The binder covered a surface of the ribonuclease P protein component from Moraxellaceae where a helix, a stretch of β-sheet and neighbouring loops presented hydrophobic side chains among many lysines. It was a 63-residue minibinder with two helices. All structures described here were computed, and every effect on binding is a prediction that has not been checked by experiment.

Target sequence: MITDSNTSHPHTSHTYPKAHRLLTAKQFKRVFDMVQFKAHTTHLLAFVVCNDQEQARLGLAITKKKVPTAVARNRLKRRIRENFRLYHNLPAVDMVVIVKQSPNHVADVQLTAEIQLLLQKISKRSCLNVR

Starting binder sequence: GGPMSEEDEEELLRLLKELATLSIRLNEYRAMYRKGKASKEQVEDLERMVREAGRDFSNKLRQ

The two are predicted to dock like this:
Amino acid sequence: MITDSNTSHPHTSHTYPKAHRLLTAKQFKRVFDMVQFKAHTTHLLAFVVCNDQEQARLGLAITKKKVPTAVARNRLKRRIRENFRLYHNLPAVDMVVIVKQSPNHVADVQLTAEIQLLLQKISKRSCLNVR
Amino acid sequence: GGPMSEEDEEELLRLLKELATLSIRLNEYRAMYRKGKASKEQVEDLERMVREAGRDFSNKLRQ
Repeated sequence: MITDSNTSHPHTSHTYPKAHRLLTAKQFKRVFDMVQFKAHTTHLLAFVVCNDQEQARLGLAITKKKVPTAVARNRLKRRIRENFRLYHNLPAVDMVVIVKQSPNHVADVQLTAEIQLLLQKISKRSCLNVR
Repeated sequence: GGPMSEEDEEELLRLLKELATLSIRLNEYRAMYRKGKASKEQVEDLERMVREAGRDFSNKLRQ
């Protein structure tokens, strides 16, 4: 399953409202079917589609092959979600973020900067075709 | 890892679509199984197919 079902549930997840999350396989499938643009950083790839909601929504696809331990996967998910939640002025998009390269040896501060860069690239896109 | 080609990205999308499609079917069959409308074997077959699709997606991602 490429949904959140593969995570240990950290305490901070209760501050991450469901309106900001892609939760179902159908929601993920829509993103993959209707992708409008992609954003790349060194370790991350995002597939992005404009939505008809009032806010951005985030889904994560983090495999055991790229991030082997559940602790590391949960830490990475938490870091991406926190930066997503705090980022101002995201357009109304659904995005699925994939780990395309293992971030095993990336310092936390560098990973945070990479996530912020990813979100910045997405924030520059216009959803002129939404609505 | 090196940069992903557009062909690599399209194949990755194809694998993700397949994984999402199978995940939807698995969810439906798990619900049917809880109601006695599907067999355990049908659920287990779909679980295997989802694992295989997930493995295919993981294997497509670069080293």

At the start, the binder's first helix laid Leu12, Leu13 and Leu16 over the patch formed by target Phe32 and Phe47, while binder Glu9 and Glu10 made salt bridges with target Lys38. The second helix and the tail after it met the target loop carrying Thr63, Lys65 and Lys66. Each trial was built on, and compared with, the best design up to that point, called the template.

In trial 1, Ala20Thr scored far below the template. Ala20, in the first helix, had rested against target Lys29 and Phe32, and the mutant could not be placed reliably on the target. The helices may approach too closely here for a branched side chain with a hydroxyl group.

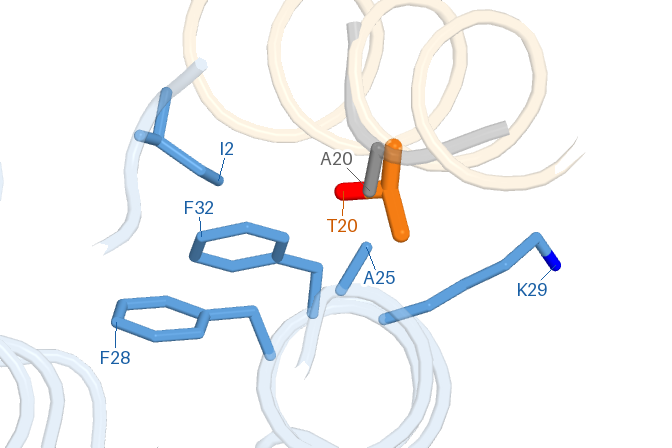
Ala20Thr overlaid on the template's pose near target Lys29 and Phe32, with the old side chain in gray, the new one in orange and target residues in blue. Each close-up shows one of several predicted models, with close polar atoms joined by dashes; the description keeps to bonds found in a majority of the models.

Trial 2 made Leu16Phe, and the modelled interface deteriorated sharply. The leucine had sat against target Phe32 and Phe47, whereas the mutant had no well-defined binding mode. Phenylalanine is also hydrophobic, so the likely problem was fitting a larger, rigid ring among the target's own.

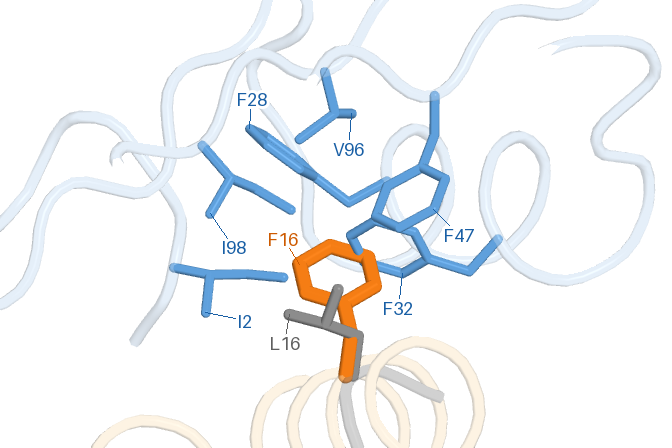
Leu16Phe laid onto the template's pose beside target Phe32, Phe47 and Ile98.

Met4Leu, in trial 3, scored about level with the template and was not kept. Either residue, in the binder's N-terminal loop, lay against target Lys100, and the mutant added a contact between binder Leu16 and target Ile98. Both side chains apparently suited the aliphatic stem of the lysine.

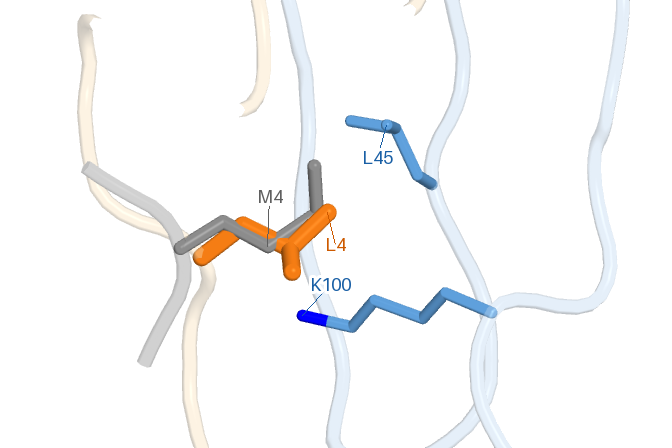
Met4Leu with target Leu45 and Lys100.

Trial 4 introduced Ile24Thr, which underperformed in silico. Ile24, further along the first helix, had covered target Ala25, Lys26 and Lys29, and the mutant's position on the target was uncertain. Threonine keeps the β-branch but is smaller and polar, suggesting that this spot favored a nonpolar surface.

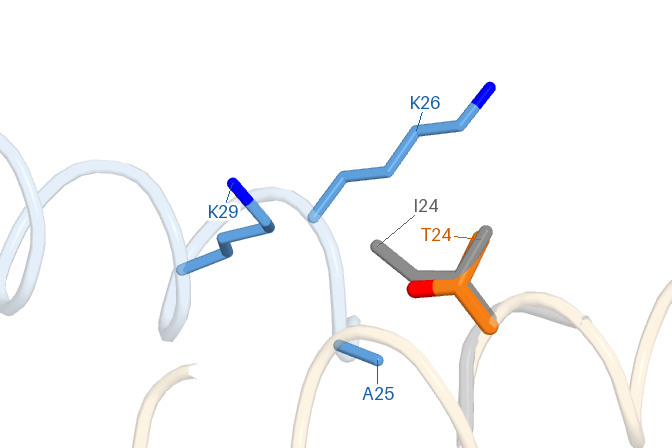
Ile24Thr overlaid on the template's pose at target Ala25, Lys26 and Lys29.

With Leu13Tyr in trial 5, the design scored far below the template. Leu13 had nestled against target Phe32, Val35 and Phe47, and no dependable complex emerged for the mutant. The tyrosine ring may have crowded this hydrophobic patch, or left its hydroxyl buried without a partner.

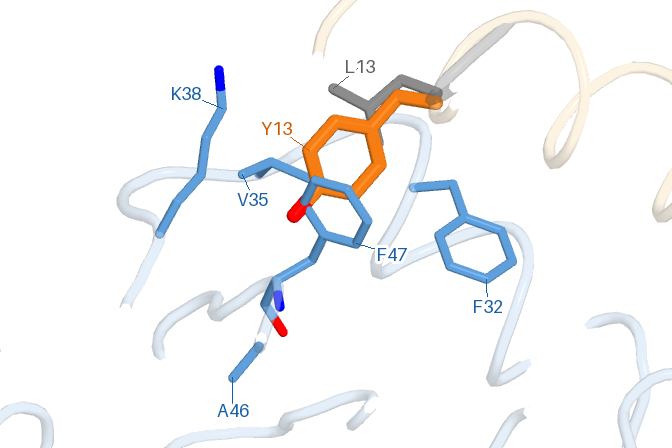
Leu13Tyr laid onto the template's pose among target Phe32, Val35 and Phe47.

Trial 6 made Ser58Glu, and the modelled interface improved. In the second helix, the serine had touched only target Lys65, while the longer glutamate also reached target Thr63. Its negative charge plausibly suited this lysine-rich loop, although no salt bridge was seen. Binder Leu19 lost contact with target Ile2, as did binder Leu61 with target Lys100. The mutant became the template.

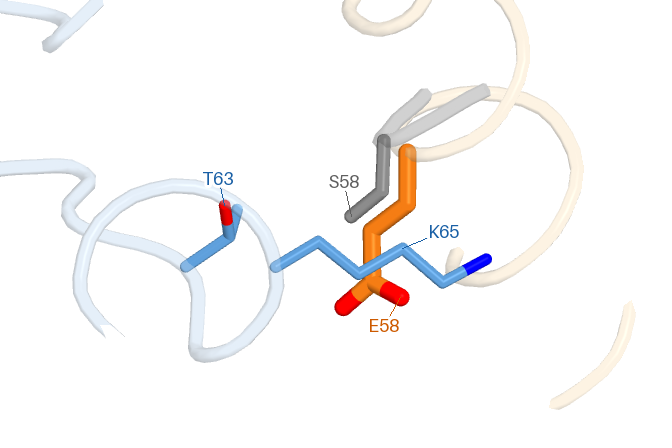
Ser58Glu beside target Thr63 and Lys65.

In trial 7, Glu9Thr outperformed the template in silico. The glutamate had formed a salt bridge with target Lys38 and had both touched and hydrogen-bonded to target His40. Threonine kept the hydrogen bond and settled against target Lys38, Leu45 and Phe47. Binder Glu6 now paired with Lys38, and binder Leu19 regained target Ile2. The benefit probably came from adding nonpolar contact with the sheet while a neighbour took over the charge pairing. Thr9 was carried forward with Glu58.

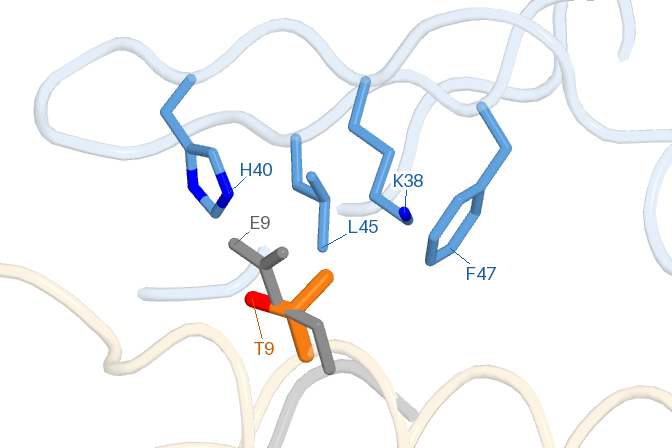
Glu9Thr with target Lys38, His40, Leu45 and Phe47.

Trial 8 applied Ala20Thr to this new template, and the modelled interface deteriorated severely. The alanine had been in contact with target Lys29, and threonine again left the binder without a clear placement. The mutations at positions 9 and 58 had evidently not made this site more tolerant.

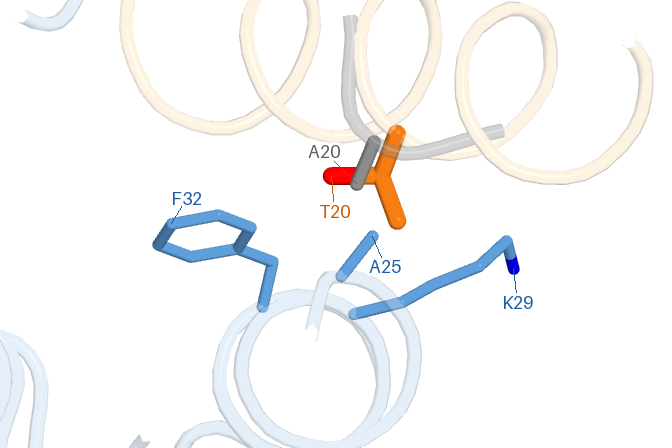
Ala20Thr overlaid on the template's pose near target Ala25, Lys29 and Phe32.

Ile24Glu, in trial 9, underperformed by a wide margin in silico. Isoleucine had lain across target Ala25, Lys26 and Lys29, and the mutant gave no trustworthy complex. An acid might seem a good match for those lysines, but the binder probably met their hydrocarbon stems, where a carboxylate would be costly to bury.

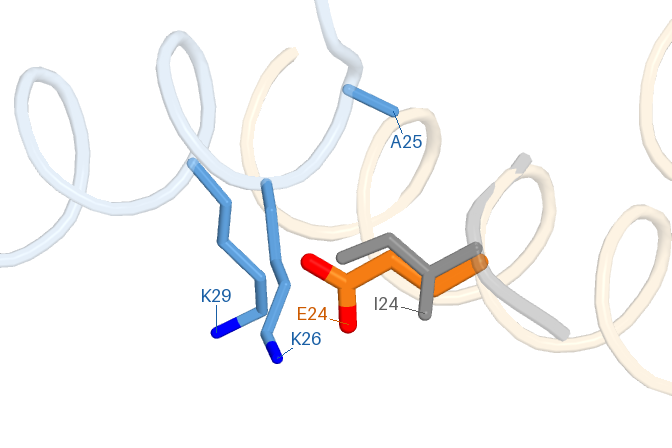
Ile24Glu laid onto the template's pose at target Ala25, Lys26 and Lys29.

Trial 10 made Ile24Met, which scored far below the template. The model was too uncertain to show what replaced the contacts with target Ala25, Lys26 and Lys29. Hydrophobicity alone seemed insufficient, perhaps because long, flexible methionine cannot reproduce a compact, branched shape.

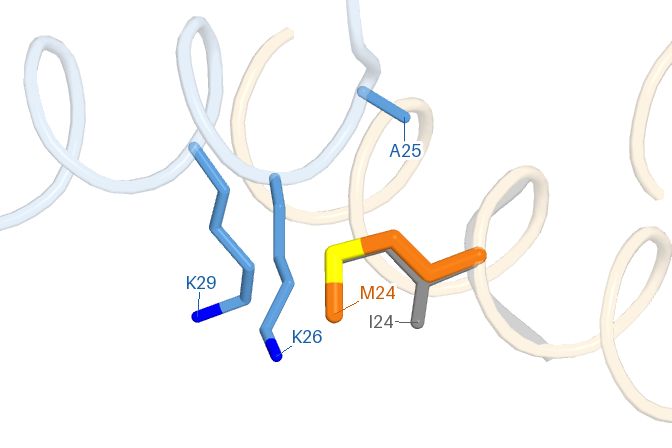
Ile24Met overlaid on the template's pose beside target Ala25, Lys26 and Lys29.

Trial 11 combined Ala20Val + Arg51Glu + Glu58Leu, and the modelled interface deteriorated greatly. In the template, Ala20 touched target Lys29, Glu58 touched target Met1, Thr63 and Lys65, and Arg51 in the second helix had no lasting partner on the target. The mutant could not be positioned with confidence. Crowding by valine would agree with the Ala20Thr results, but the three effects could not be separated.

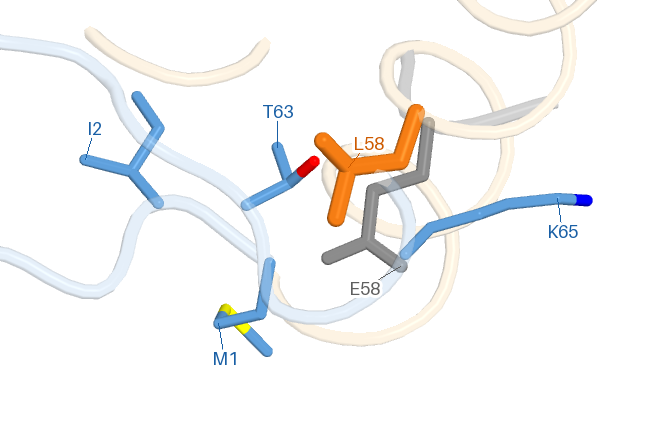
Glu58Leu laid onto the template's pose near target Met1, Thr63 and Lys65.

In trial 12, Glu6Ile + Arg51Lys + Glu58Asp scored below the template. Isoleucine at position 6 gave up the salt bridge to target Lys38, and position 51 still did not engage the target. Asp58 retained target Thr63 and Lys65 but not Met1, while binder Leu16 gained target Ile98. The lost charge pair, the shorter acid or both could have been responsible.

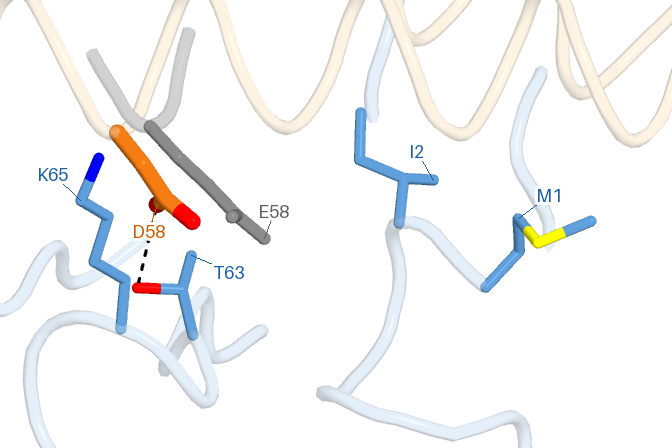
Glu58Asp with target Met1, Thr63 and Lys65.

Leu19Met + Phe57Leu + Gln63Tyr, in trial 13, underperformed heavily in silico. Position 19 in the first helix lost target Ile2, and Leu57 in the second only grazed target Thr63, against which the phenylalanine had rested. At the binder's C terminus, previously unengaged, tyrosine brushed target Lys66 and Gln101. The binder also shifted, parting its Met4 from target Lys100 and its Thr9 from target Leu45. Removing the ring at 57 may have taken away a support, though no variant tested that alone.

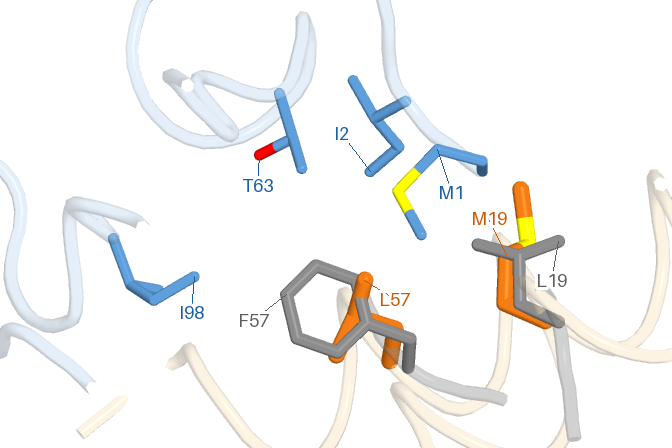
Phe57Leu and Leu19Met with target Met1, Ile2, Thr63 and Ile98.

Trial 14 brought together Arg51Glu + Glu58Asp + Arg62Lys and scored far below the template. Beforehand, only Glu58 had made firm contacts, with target Met1, Thr63 and Lys65, while Arg62 in the tail had just skimmed target Lys66. The mutant's binding mode was unresolved, and these contacts did not explain so large a drop.

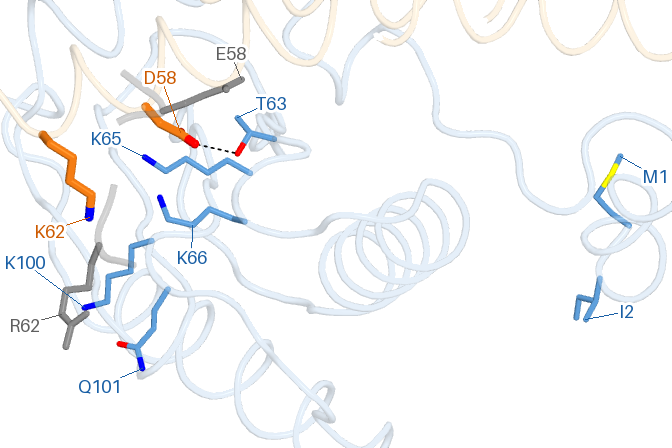
Glu58Asp and Arg62Lys near target Thr63, Lys65 and Lys66.

With Ala20Trp + Leu61Trp + Arg62Glu in trial 15, the modelled interface deteriorated sharply. Ala20 had met target Lys29, Leu61 had leaned on target Thr63 and Lys66, and Arg62 had made glancing contact with Lys66. No reliable arrangement was found for the mutant. Tryptophan at a site that had not accepted threonine was a likely cause, although either tail mutation could have contributed.

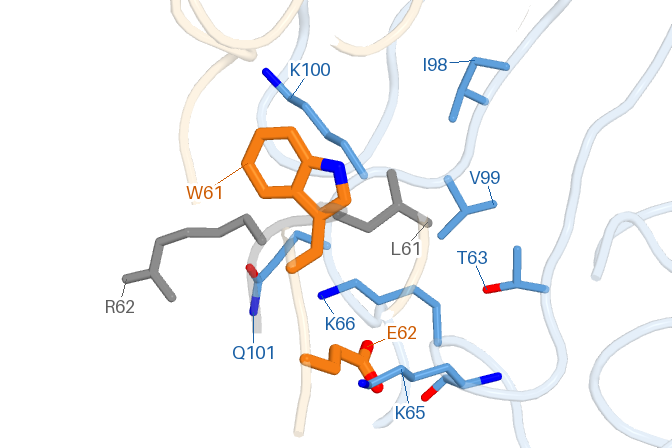
Leu61Trp and Arg62Glu overlaid on the template's pose near target Thr63, Lys66 and Lys100.

Trial 16 introduced Lys17Trp, which underperformed severely in silico. Lys17, in the first helix, had lain against target Phe32, and the mutant had no settled position on the target. A lysine can lend its stem to an aromatic ring while keeping its charge in water, an arrangement that a bulky indole may have been unable to match.

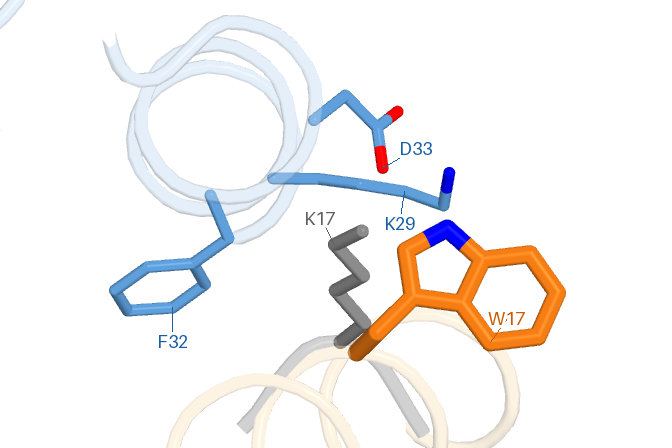
Lys17Trp laid onto the template's pose beside target Lys29, Phe32 and Asp33.

In trial 17, Asp8Glu + Ile24Val + Arg62Pro scored far above the template. Position 8 in the first helix had no stable target contact before or after. Valine preserved the contacts with target Ala25, Lys26 and Lys29, consistent with a preference for a nonpolar, β-branched residue. Where arginine had only skimmed target Lys66, Pro62 made a backbone hydrogen bond to it and rested against target Lys100. Binder Gln63 gained a backbone hydrogen bond to target Gln101, and binder Thr9 and Leu16 added packing against target His40 and Ile98, respectively. Proline may have held the tail in a favorable shape, but no single mutation could be credited. All three entered the template.

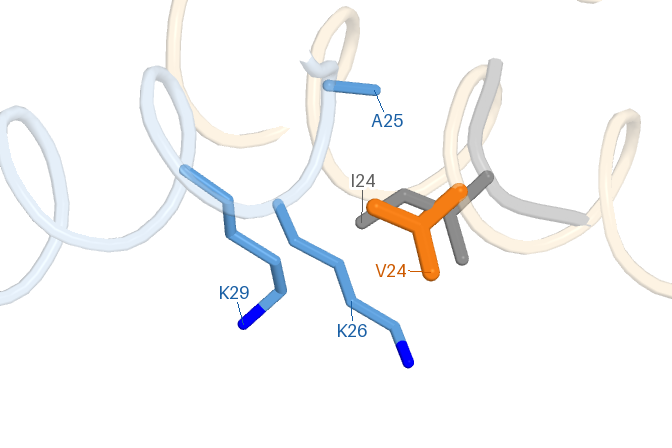
Ile24Val with target Ala25, Lys26 and Lys29.

Trial 18 made Leu12Tyr, and the modelled interface deteriorated greatly. Leu12 had only a marginal contact with target Leu45, and tyrosine made no consistent contact at all. In the binder's tail, Pro62 left target Lys100 and Gln63 lost its hydrogen bond to target Gln101. The local change hardly explained the result, so the ring may have acted indirectly by disturbing the tail.

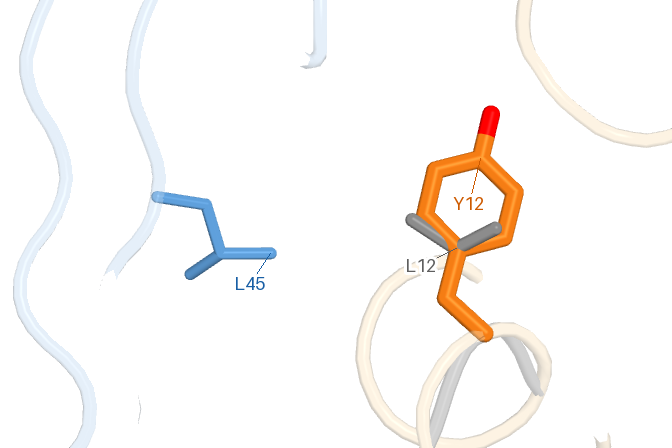
Leu12Tyr beside target Leu45.

The best design overall came from trial 17 and carried Asp8Glu + Glu9Thr + Ile24Val + Ser58Glu + Arg62Pro. It far outperformed the starting design in silico, and its interface was predicted with confidence.

Final binder sequence: GGPMSEEETEELLRLLKELATLSVRLNEYRAMYRKGKASKEQVEDLERMVREAGRDFENKLPQ

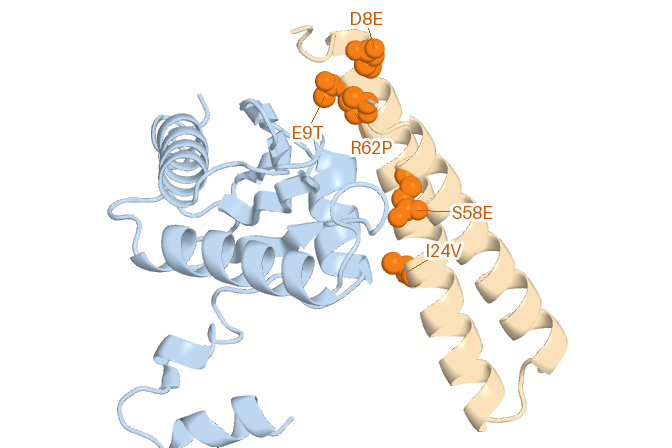
The whole final complex, with the target in pale blue, the binder in pale orange and the side chains that differ from the start as orange spheres.

Taken together, the predictions favored a first helix that met the target with modestly sized side chains. Leucines at binder positions 13 and 16 covered target Phe32 and Phe47, with Lys17 alongside and a small alanine at 20 facing the target helix. Position 24 did best with valine or isoleucine, both nonpolar and β-branched. On the sheet, the models favored threonine at binder position 9, hydrogen-bonded to target His40, with a nearby acid such as Glu10 to pair with target Lys38. Either methionine or leucine served at binder position 4.

Against the target's loops, the favored binder had glutamate at 58 and kept the hydrophobic Phe57 and Leu61, followed by Pro62 and a tail backbone hydrogen-bonded to target Lys66 and Gln101. Positions 57, 61 and 62 were only changed in combinations, so their individual requirements were less certain. The predictions argued against aromatic replacements at binder positions 12, 13, 16 and 17, against enlarging Ala20, and against polar, charged or long flexible side chains at 24.